The target is Immunity protein 50.

Target sequence: MQVTEVLDALAALYRACDHPDVVEVSRYGRDTKPGGQSPPGVKLTYQSGSSALLSATSEPRPVPAPVSLPAEMPPPTRRAIRMLVFTTQLLDFARPPIFKGWETCDLPGVWLSPSALRINCADGATVYLHVTVASGASREPETDPYPDYRFPKGSAPGLR

Starting minibinder sequence: SEKELRELFEKHPDIFISKHAELVKEDDKDIKISDEDLRKHTRKHLSAHLEVFADFFEEVLKEQ

A model of the two together, with the target as the first chain:
């Protein structure tokens, strides 16, 4: 599986789960338009106007060990780690058959821990996605504004 | 356009680098990287992703 196909599948999942705090799901990078130079990625834009990215990155050497995530959803003031937790929860819920496994790990020289999502595809390919913030307001809510949100049952069917 | 964004970034890199580094520190208050290394990473990151940061560049310019 190509990294762009993995990102397209993630974008489809983000759109299908329709989280009320996510106002836009954008695919970006050199694969999405002529002359584009950015690494392929997906951007979530939130109600606050802030955004977080998952961007394609090369396989780290040596291959990093898995790093655990917090058990609870981080507050919106922690956009990068919150995106990893949310994405992992979404994958745990949807369990798309095109992916065999997903885990978080550290990229070398990156301060955030965990800093990446590793996806093992059903065809044997492995993809690494680096998390970061693209823009943000310092006025993020201190607590989850949608604590009653639950993944809709239809979040998985589009990824066969 | 990406060319216009590159020209803008190269003309005034410090205002964009400083603002983005500030956002990273707000997102991770326990950050353990030197300001110098964070700014180096930020410069590389912004330069590689100009089209993704178009809205960010506009926001920073409005604040000037």
């Amino acid at each position: 599986m190509q990294v762009t196909e993995v990102l397209d599948a993630l974008a489809a999942l983000y759109r299908a789960c329709d989280h009320p705090d996510v106002v836009e799901v954008s695919r970006y990078g050199r694969d999405t338009k002529p002359g584009g130079q950015s690494p392929p990625g997906v951007k979530l834009t939130y109600q606050s106007g802030s955004s977080a990215l998952l961007s394609a990155t090369s396989e780290p050497r040596p291959v990093p060990a898995p790093v655990s995530l917090p058990a609870e959803m981080p507050p919106p003031t922690r956009r990068a780690i919150r995106m990893l937790v949310f994405t992992t929860q979404l994958l745990d819920f949807a369990r798309p058959p095109i992916f065999k496994g997903w885990e978080t790990c550290d990229l070398p020289g990156v301060w955030l821990s965990p800093s990446a999502l590793r996806i093992n595809c059903a065809d044997g390919a492995t993809v690494y996605l680096h998390v970061t913030v693209a823009s943000g307001a310092s006025r993020e809510p201190e607590t989850d504004p949608y604590p009653d949100y639950r993944f809709p049952k239809g979040s998985a069917p589009g990824l066969r | 356009s990406e060319k216009e964004l590159r020209e803008l970034f190269e003309k005034h890199p410090d205002i964009f680098i400083s603002k983005h580094a500030e956002l990273v520190k707000e997102d991770d208050k326990d950050i353990k990287i030197s300001d110098e290394d964070l700014r180096k990473h930020t410069r590389k990151h912004l330069s590689a992703h100009l089209e993704v940061f178009a809205d960010f560049f506009e926001e920073v310019l409005k604040e000037q």

All structures and binding outcomes here are computer predictions rather than measurements.

The first candidate, L38H with L50I, is flagged as probably a looser binder than the starting design, which remains the template, the best design so far. In the template's third helix, Leu38 rests against target Trp111, while Leu50 only grazes target Ser38. The candidate cannot be placed reliably on the target. A polar histidine may be a poor partner for the tryptophan ring, though the two swaps cannot be judged separately.

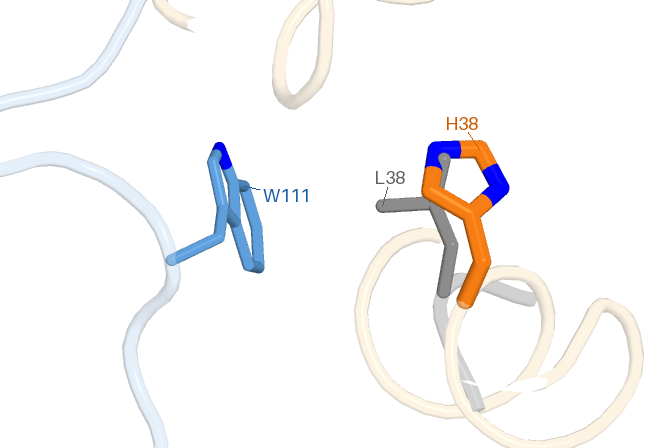
L38H overlaid on the template's pose, with the old side chain in grey, the new one in orange and target Trp111 in blue. Only one of the repeated predictions is pictured each time, with dashes for its possible hydrogen bonds; a bond that most other predictions lack is treated as absent in the text.

Under the F53H swap, interaction with the target is predicted to be disfavoured, and the template stands. Binder Phe53, in the loop after the third helix, lies against target Ala134. Histidine keeps a flat ring but is smaller and more polar. No dependable model of this complex emerges, so the cause of the loss is uncertain.

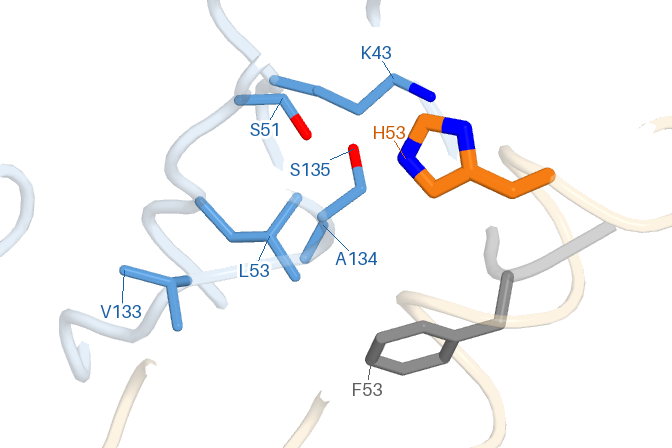
F53H overlaid on the template's pose, near target Leu53, Val133, Ala134 and Ser135.

With E2Y, computed binding comes out about equal to the template's. Glu2, in the binder's first helix, skims the target loop from Gly35 to Gln37, and tyrosine settles against Gln37. Elsewhere, binder His49 gains a hydrogen bond to target Ser55, while binder Glu51 loses its salt bridge to target Lys33. These changes may cancel, and the swap is not kept.

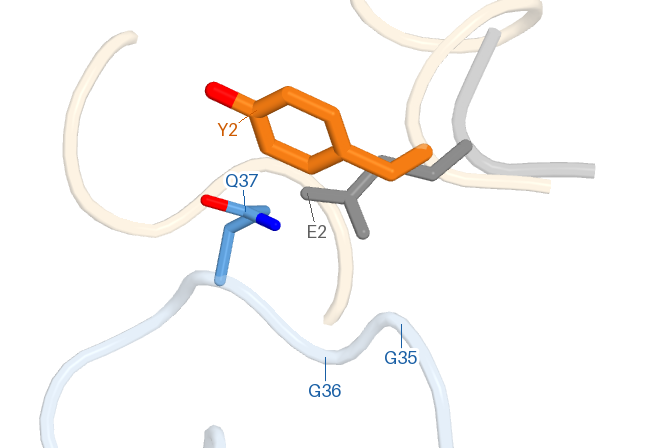
E2Y beside target Gly35, Gly36 and Gln37.

Following A48E, the binder is expected to hold the target about as tightly as the template does. Ala48, in the binder's third helix, hydrogen-bonds to target Ser38 through its backbone, a bond that glutamate preserves. New hydrogen bonds from binder Arg6 to target Gln37 and binder His45 to target Thr132 bring no evident benefit, and alanine stays.

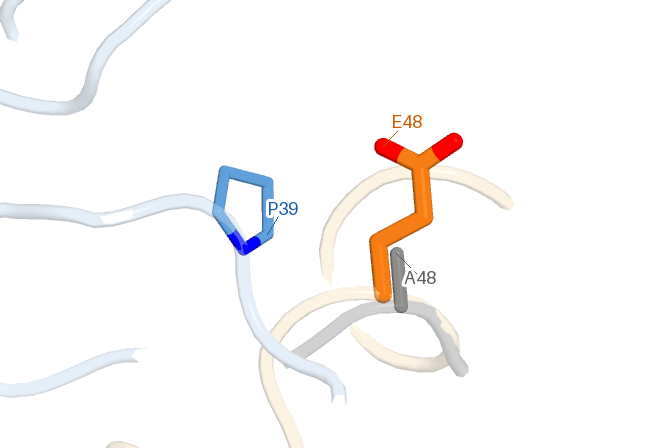
A48E beside target Pro39.

The pair I31F and F53Q is flagged as probably binding more tightly, and becomes the template. At binder loop position 31, phenylalanine leans on target Trp111 as isoleucine did. Binder Gln53 keeps the contact with target Ala134 and adds a hydrogen bond to its backbone. An amide suits the exposed backbone of a strand, which may explain the gain, but neither swap is tested alone.

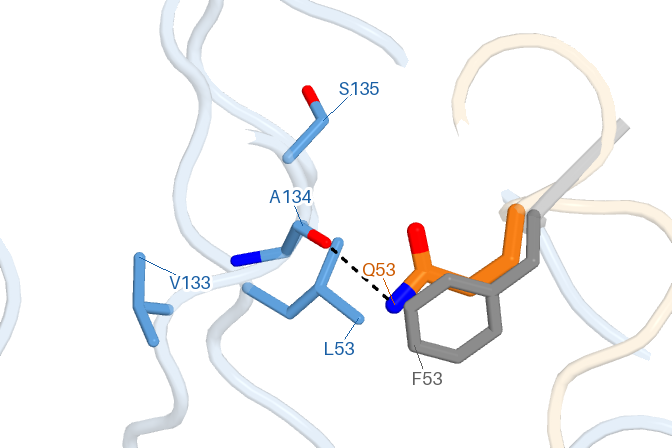
F53Q among target Leu53, Val133, Ala134 and Ser135.

Under K29P, the modelled interaction is favoured, and the swap is carried forward. Lys29, in the loop after the binder's second helix, has no lasting contact with the target, whereas proline sits against target Arg78. Proline may help by stiffening the loop and by removing a positive charge near the arginine. The gain comes despite lost packing between binder Glu51 and target Lys33.

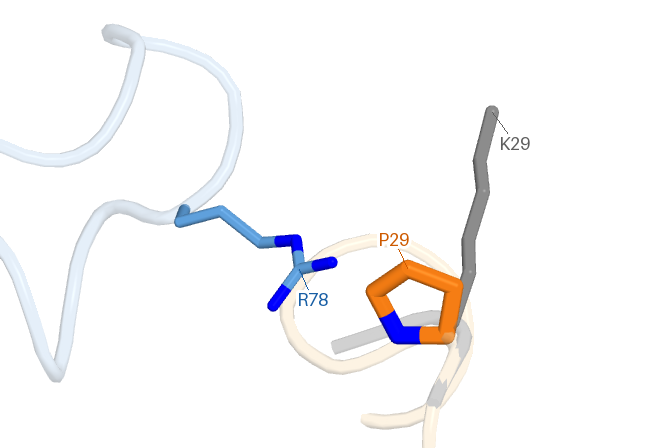
K29P beside target Arg78.

With L38W, predicted binding comes out far weaker than for the template, so leucine stays. Binder Leu38 normally meets target Trp111, and with tryptophan in its place no convincing complex is found. Both ring-bearing replacements at this position appear in poorer candidates, suggesting that the space suits leucine's aliphatic shape and that extra hydrophobic bulk is no substitute for fit.

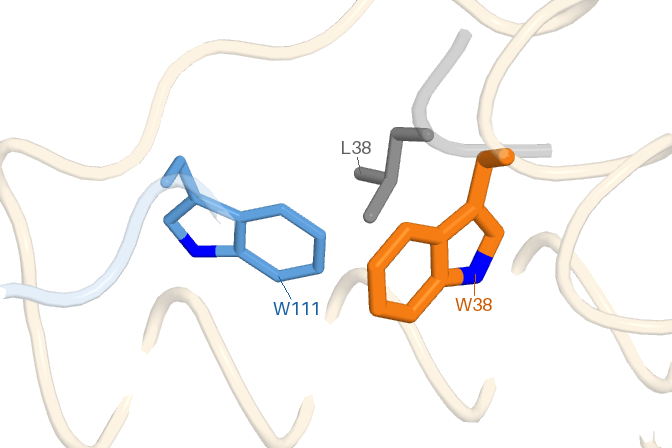
L38W overlaid on the template's pose, beside target Trp111.

Following R6Y and D27E, the binder is predicted to bind much less tightly, and neither swap is kept. In its first helix, Tyr6 loses arginine's hydrogen bond to target Gln37. In its second, Asp27 bonds to the backbone of the target's helical Arg79 and Ala80; the longer glutamate keeps these bonds and also reaches target Ile81. However, binder Pro29 leaves target Arg78, and binder Gln53 loses its bond to target Ala134. The extra length may displace the binder, although R6Y could also be responsible.

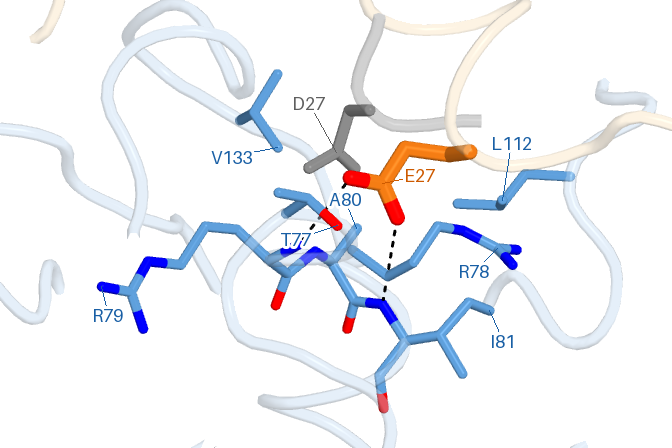
D27E among target Arg78, Arg79, Ala80, Ile81, Leu112 and Val133.

A48I is flagged as probably far looser in binding than the template, and is set aside. Binder Ala48 makes a backbone hydrogen bond to target Ser38, but the isoleucine candidate has no trustworthy placement to compare. Since glutamate is tolerated here, size alone is an unlikely cause. Isoleucine branches close to the backbone and may be unable to bend clear of its neighbours as glutamate can.

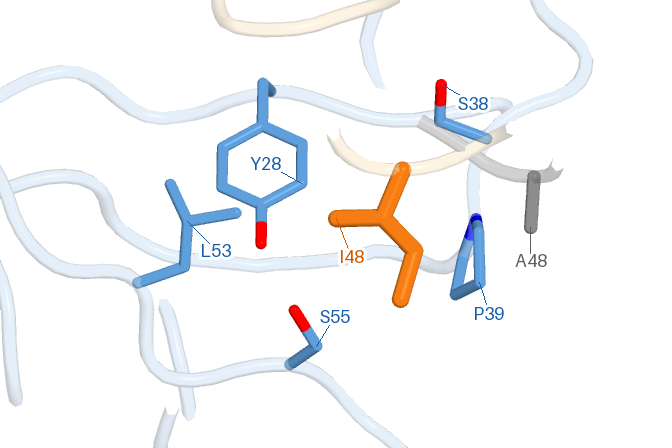
A48I overlaid on the template's pose, near target Tyr28, Ser38, Pro39, Leu53 and Ser55.

Under I33F, interaction is predicted to be strongly disfavoured, and the template is unchanged. The binder's loop residue Ile33 is one of several side chains gathered around target Trp111. With phenylalanine, the binder's position on the target becomes uncertain. A rigid, larger ring plausibly overfills this cluster, much as tryptophan may at binder position 38.

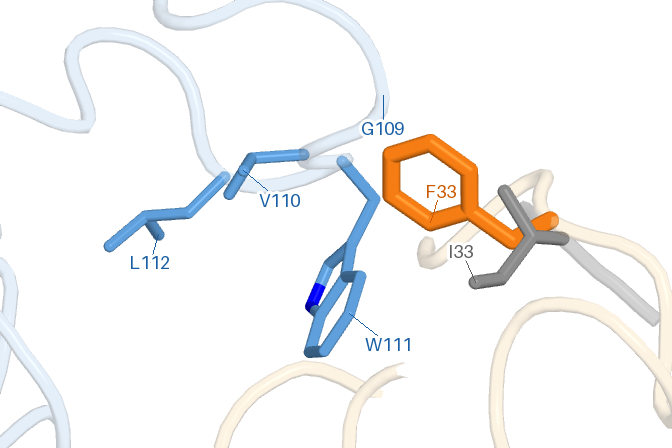
I33F overlaid on the template's pose, beside target Gly109, Val110, Trp111 and Leu112.

With E26N and E59K, computed binding comes out stronger, and both swaps enter the template. Binder position 26, in the second helix, only brushes target Thr77 before and after. In the fourth helix, Glu59 has no steady partner, but Lys59 hydrogen-bonds to target Ser135 and to the backbone of target Gly49 and Gly136. Binder Asp55 also gains a bond to Ser135, while binder Leu23 and His49 lose their links to target Val133 and Ser55, respectively. Lysine's long reach and amino group suit backbone carbonyls, though its share of the gain is not isolated.

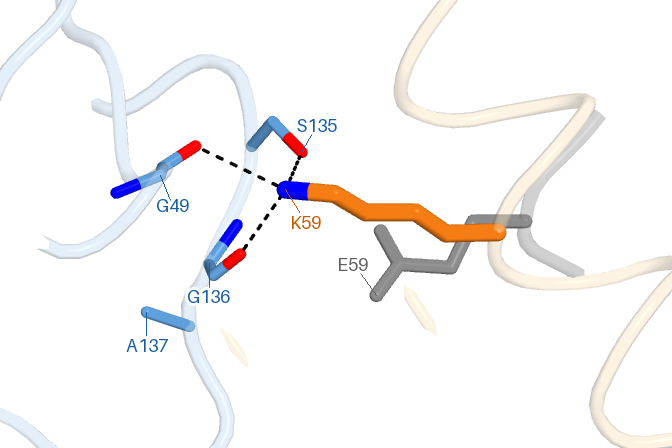
E59K near target Gly49, Ser135, Gly136 and Ala137.

Following Q53E, the binder is expected to bind far less tightly, so glutamine is retained. Glutamate still touches target Ala134, but its hydrogen bond shifts to the backbone of target Ser135. Binder Phe56 gains contact with Ser135, while binder Leu23, Asp55 and Lys59 lose interactions with target Gly136, Ser135 and Gly49, respectively. Glutamate has nearly glutamine's shape, yet it is charged and cannot donate a hydrogen bond, which probably unsettles the surrounding network.

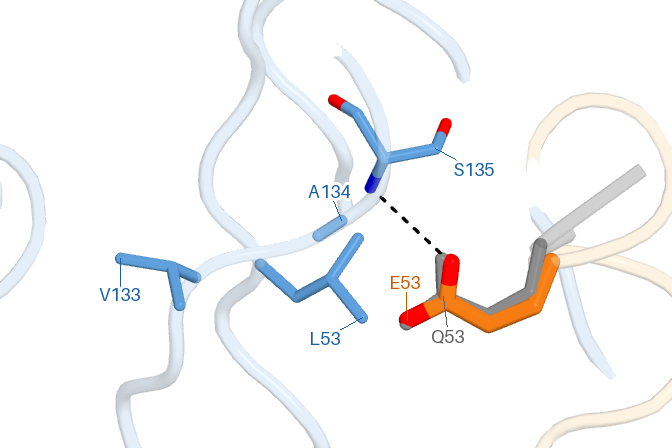
Q53E among target Leu53, Val133, Ala134 and Ser135.

D28S is flagged as probably a tighter binder than the template, and is adopted. The binder's loop residue Asp28 forms a salt bridge with target Arg78 and lies against target Leu112, whereas serine merely grazes Leu112. Binder Leu23 regains target Val133, but the backbone bonds from binder Asp27 to target Arg78 and binder Ala48 to target Ser38 disappear. These contacts do not readily explain the improvement.

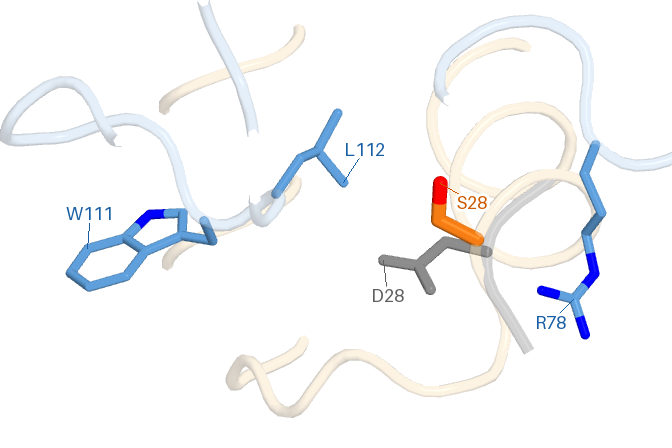
D28S near target Arg78, Trp111 and Leu112.

Under F31M with H41E, the predicted interaction is essentially unaffected, and the template stays. Binder Met31 covers target Trp111 and Leu112 as phenylalanine does, consistent with one nonpolar side chain standing in for another. In the binder's third helix, His41 rests on Trp111, while glutamate only skims it and target Gly109. Binder Ala48 recovers its backbone bond to target Ser38. The histidine contact seems dispensable in this combination.

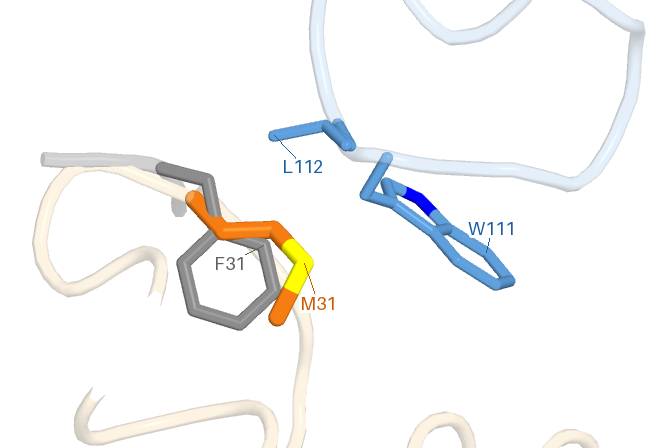
F31M beside target Trp111 and Leu112.

With E2R and E51Y, modelled binding comes out much weaker, and both swaps are dropped. In the template, Glu2 lies against target Gln37 and the loop residue Glu51 pairs with target Lys33; the candidate has no reliable bound arrangement. That salt bridge disappears without penalty in the E2Y candidate, so its loss alone is a doubtful explanation. Tyrosine's bulk at binder position 51, or the charge reversal at position 2, may matter more.

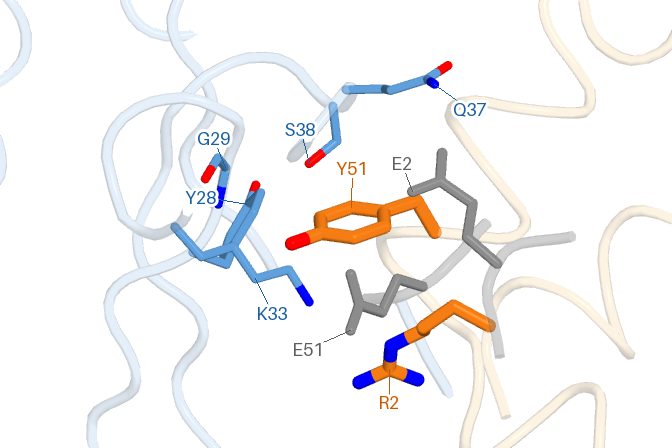
E51Y and E2R overlaid on the template's pose, near target Tyr28, Lys33, Gln37 and Ser38.

Following F31V and V52Q, the binder is predicted to grip the target far less tightly, and the template stands. Its Phe31 contacts target Trp111 and Leu112, and its loop residue Val52 nestles against Tyr28, Lys43 and Leu53 in the target's strands. Neither replacement holds a steady contact. Binder His20 also loses its hydrogen bond to target Val133, and binder Lys59 its bonds to target Gly49 and Ser135. A longer, polar glutamine plausibly fits valine's site badly, though either swap could contribute.

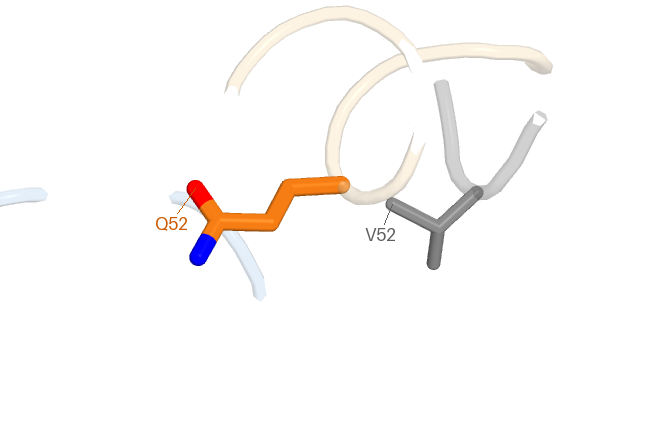
V52Q with the old binder overlaid on the new pose and no target residue close enough to draw.

The pair S28Y and F56Y is flagged as probably binding far more loosely, and is not kept. Binder Ser28 lightly touches target Leu112, and binder Phe56, in the fourth helix, just reaches target Ala134 and Ser135. The candidate cannot be positioned with confidence. Tyrosine may crowd a loop position that accepts serine or aspartate, but the added hydroxyl at position 56 cannot be ruled out.

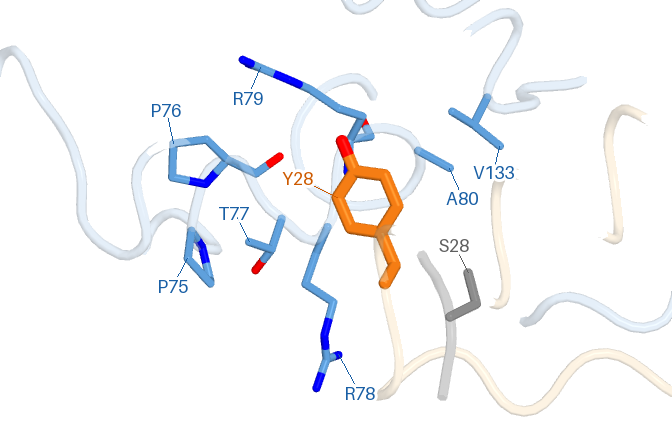
S28Y overlaid on the template's pose, near target Pro75 through Ala80 and Val133.

Under A48L with H49Y, interaction is computed to be strongly disfavoured, and the template is retained. In its third helix, Ala48 grazes target Ser38 and Pro39, and His49 rests on Pro39. The candidate yields no dependable complex. Both swaps add bulk beside this target loop, so crowding is plausible, and branched leucine may share isoleucine's difficulty at position 48.

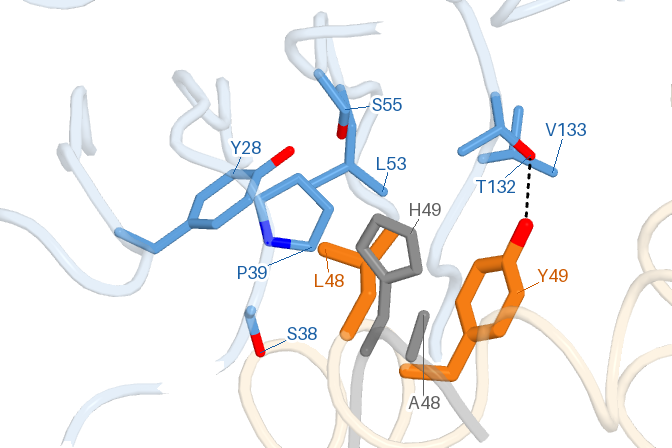
H49Y and A48L near target Tyr28, Ser38, Pro39, Ser55 and Thr132.

With F31A and E51D, predicted binding comes out about level with the template's, and neither swap is adopted. Binder Ala31 still touches target Trp111 but gives up Leu112. Binder Asp51 trades the salt bridge to target Lys33 for contact with target Gly36 and a hydrogen bond to target Ser38, while binder Glu2 gains contact with Gly36 and a bond to the backbone of target Gln37. Unless these gains mask a loss, position 31 needs no large side chain, which casts more suspicion on V52Q in the earlier pair.

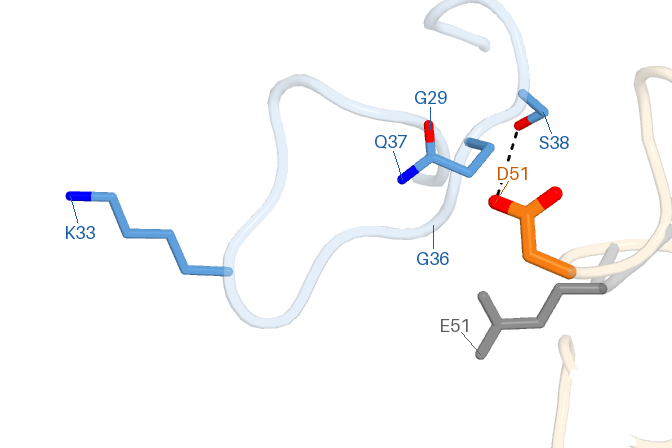
E51D near target Lys33, Gly36, Gln37 and Ser38.

The best design overall is the template established by D28S. It carries E26N, D28S, K29P, I31F, F53Q and E59K, has a confidently modelled interface, and is predicted to bind far better than the starting design.

Final sequence: SEKELRELFEKHPDIFISKHAELVKNDSPDFKISDEDLRKHTRKHLSAHLEVQADFFEKVLKEQ

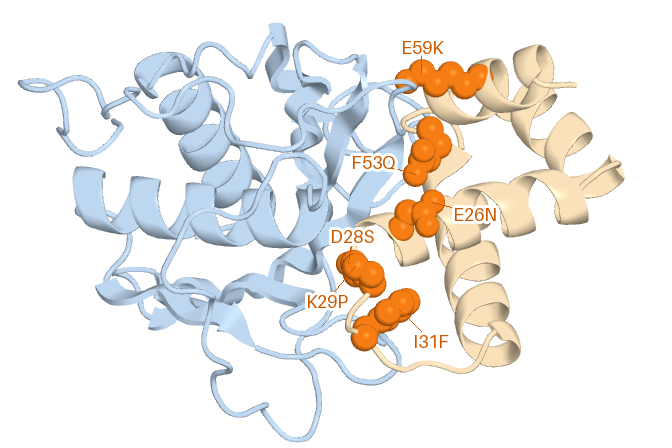
The whole final complex, with the target in pale blue, the binder in pale orange and the side chains that differ from the start as orange spheres.

Against this target, the predictions favour a closely fitted nonpolar cluster around target Trp111. Binder Ile33 and Leu38 are best left aliphatic, since larger aromatic rings fare much worse. Binder position 31 is more forgiving, accepting phenylalanine, methionine or alanine in the combinations tried. A second patch, formed by target Tyr28, Lys43 and Leu53, appears to prefer a compact hydrophobic residue such as binder Val52.

The predictions also favour polar side chains that reach the target's backbone: binder Asp27 at target Arg79 and Ala80, binder His20 at target Val133 and Ala134, binder Gln53 at Ala134, and binder Lys59 at target Gly49 and Gly136. Near target Arg78, they prefer a small serine at binder position 28 and proline at 29.

They disfavour glutamate or histidine at binder position 53 and isoleucine at 48. Paired swaps suggest further caution over lengthening binder Asp27, placing leucine at 48, or introducing tyrosine at 28, 49 or 51. Overall, side-chain fit and well-matched hydrogen bonds to the target's backbone appear to serve predicted binding better than added bulk or any single salt bridge.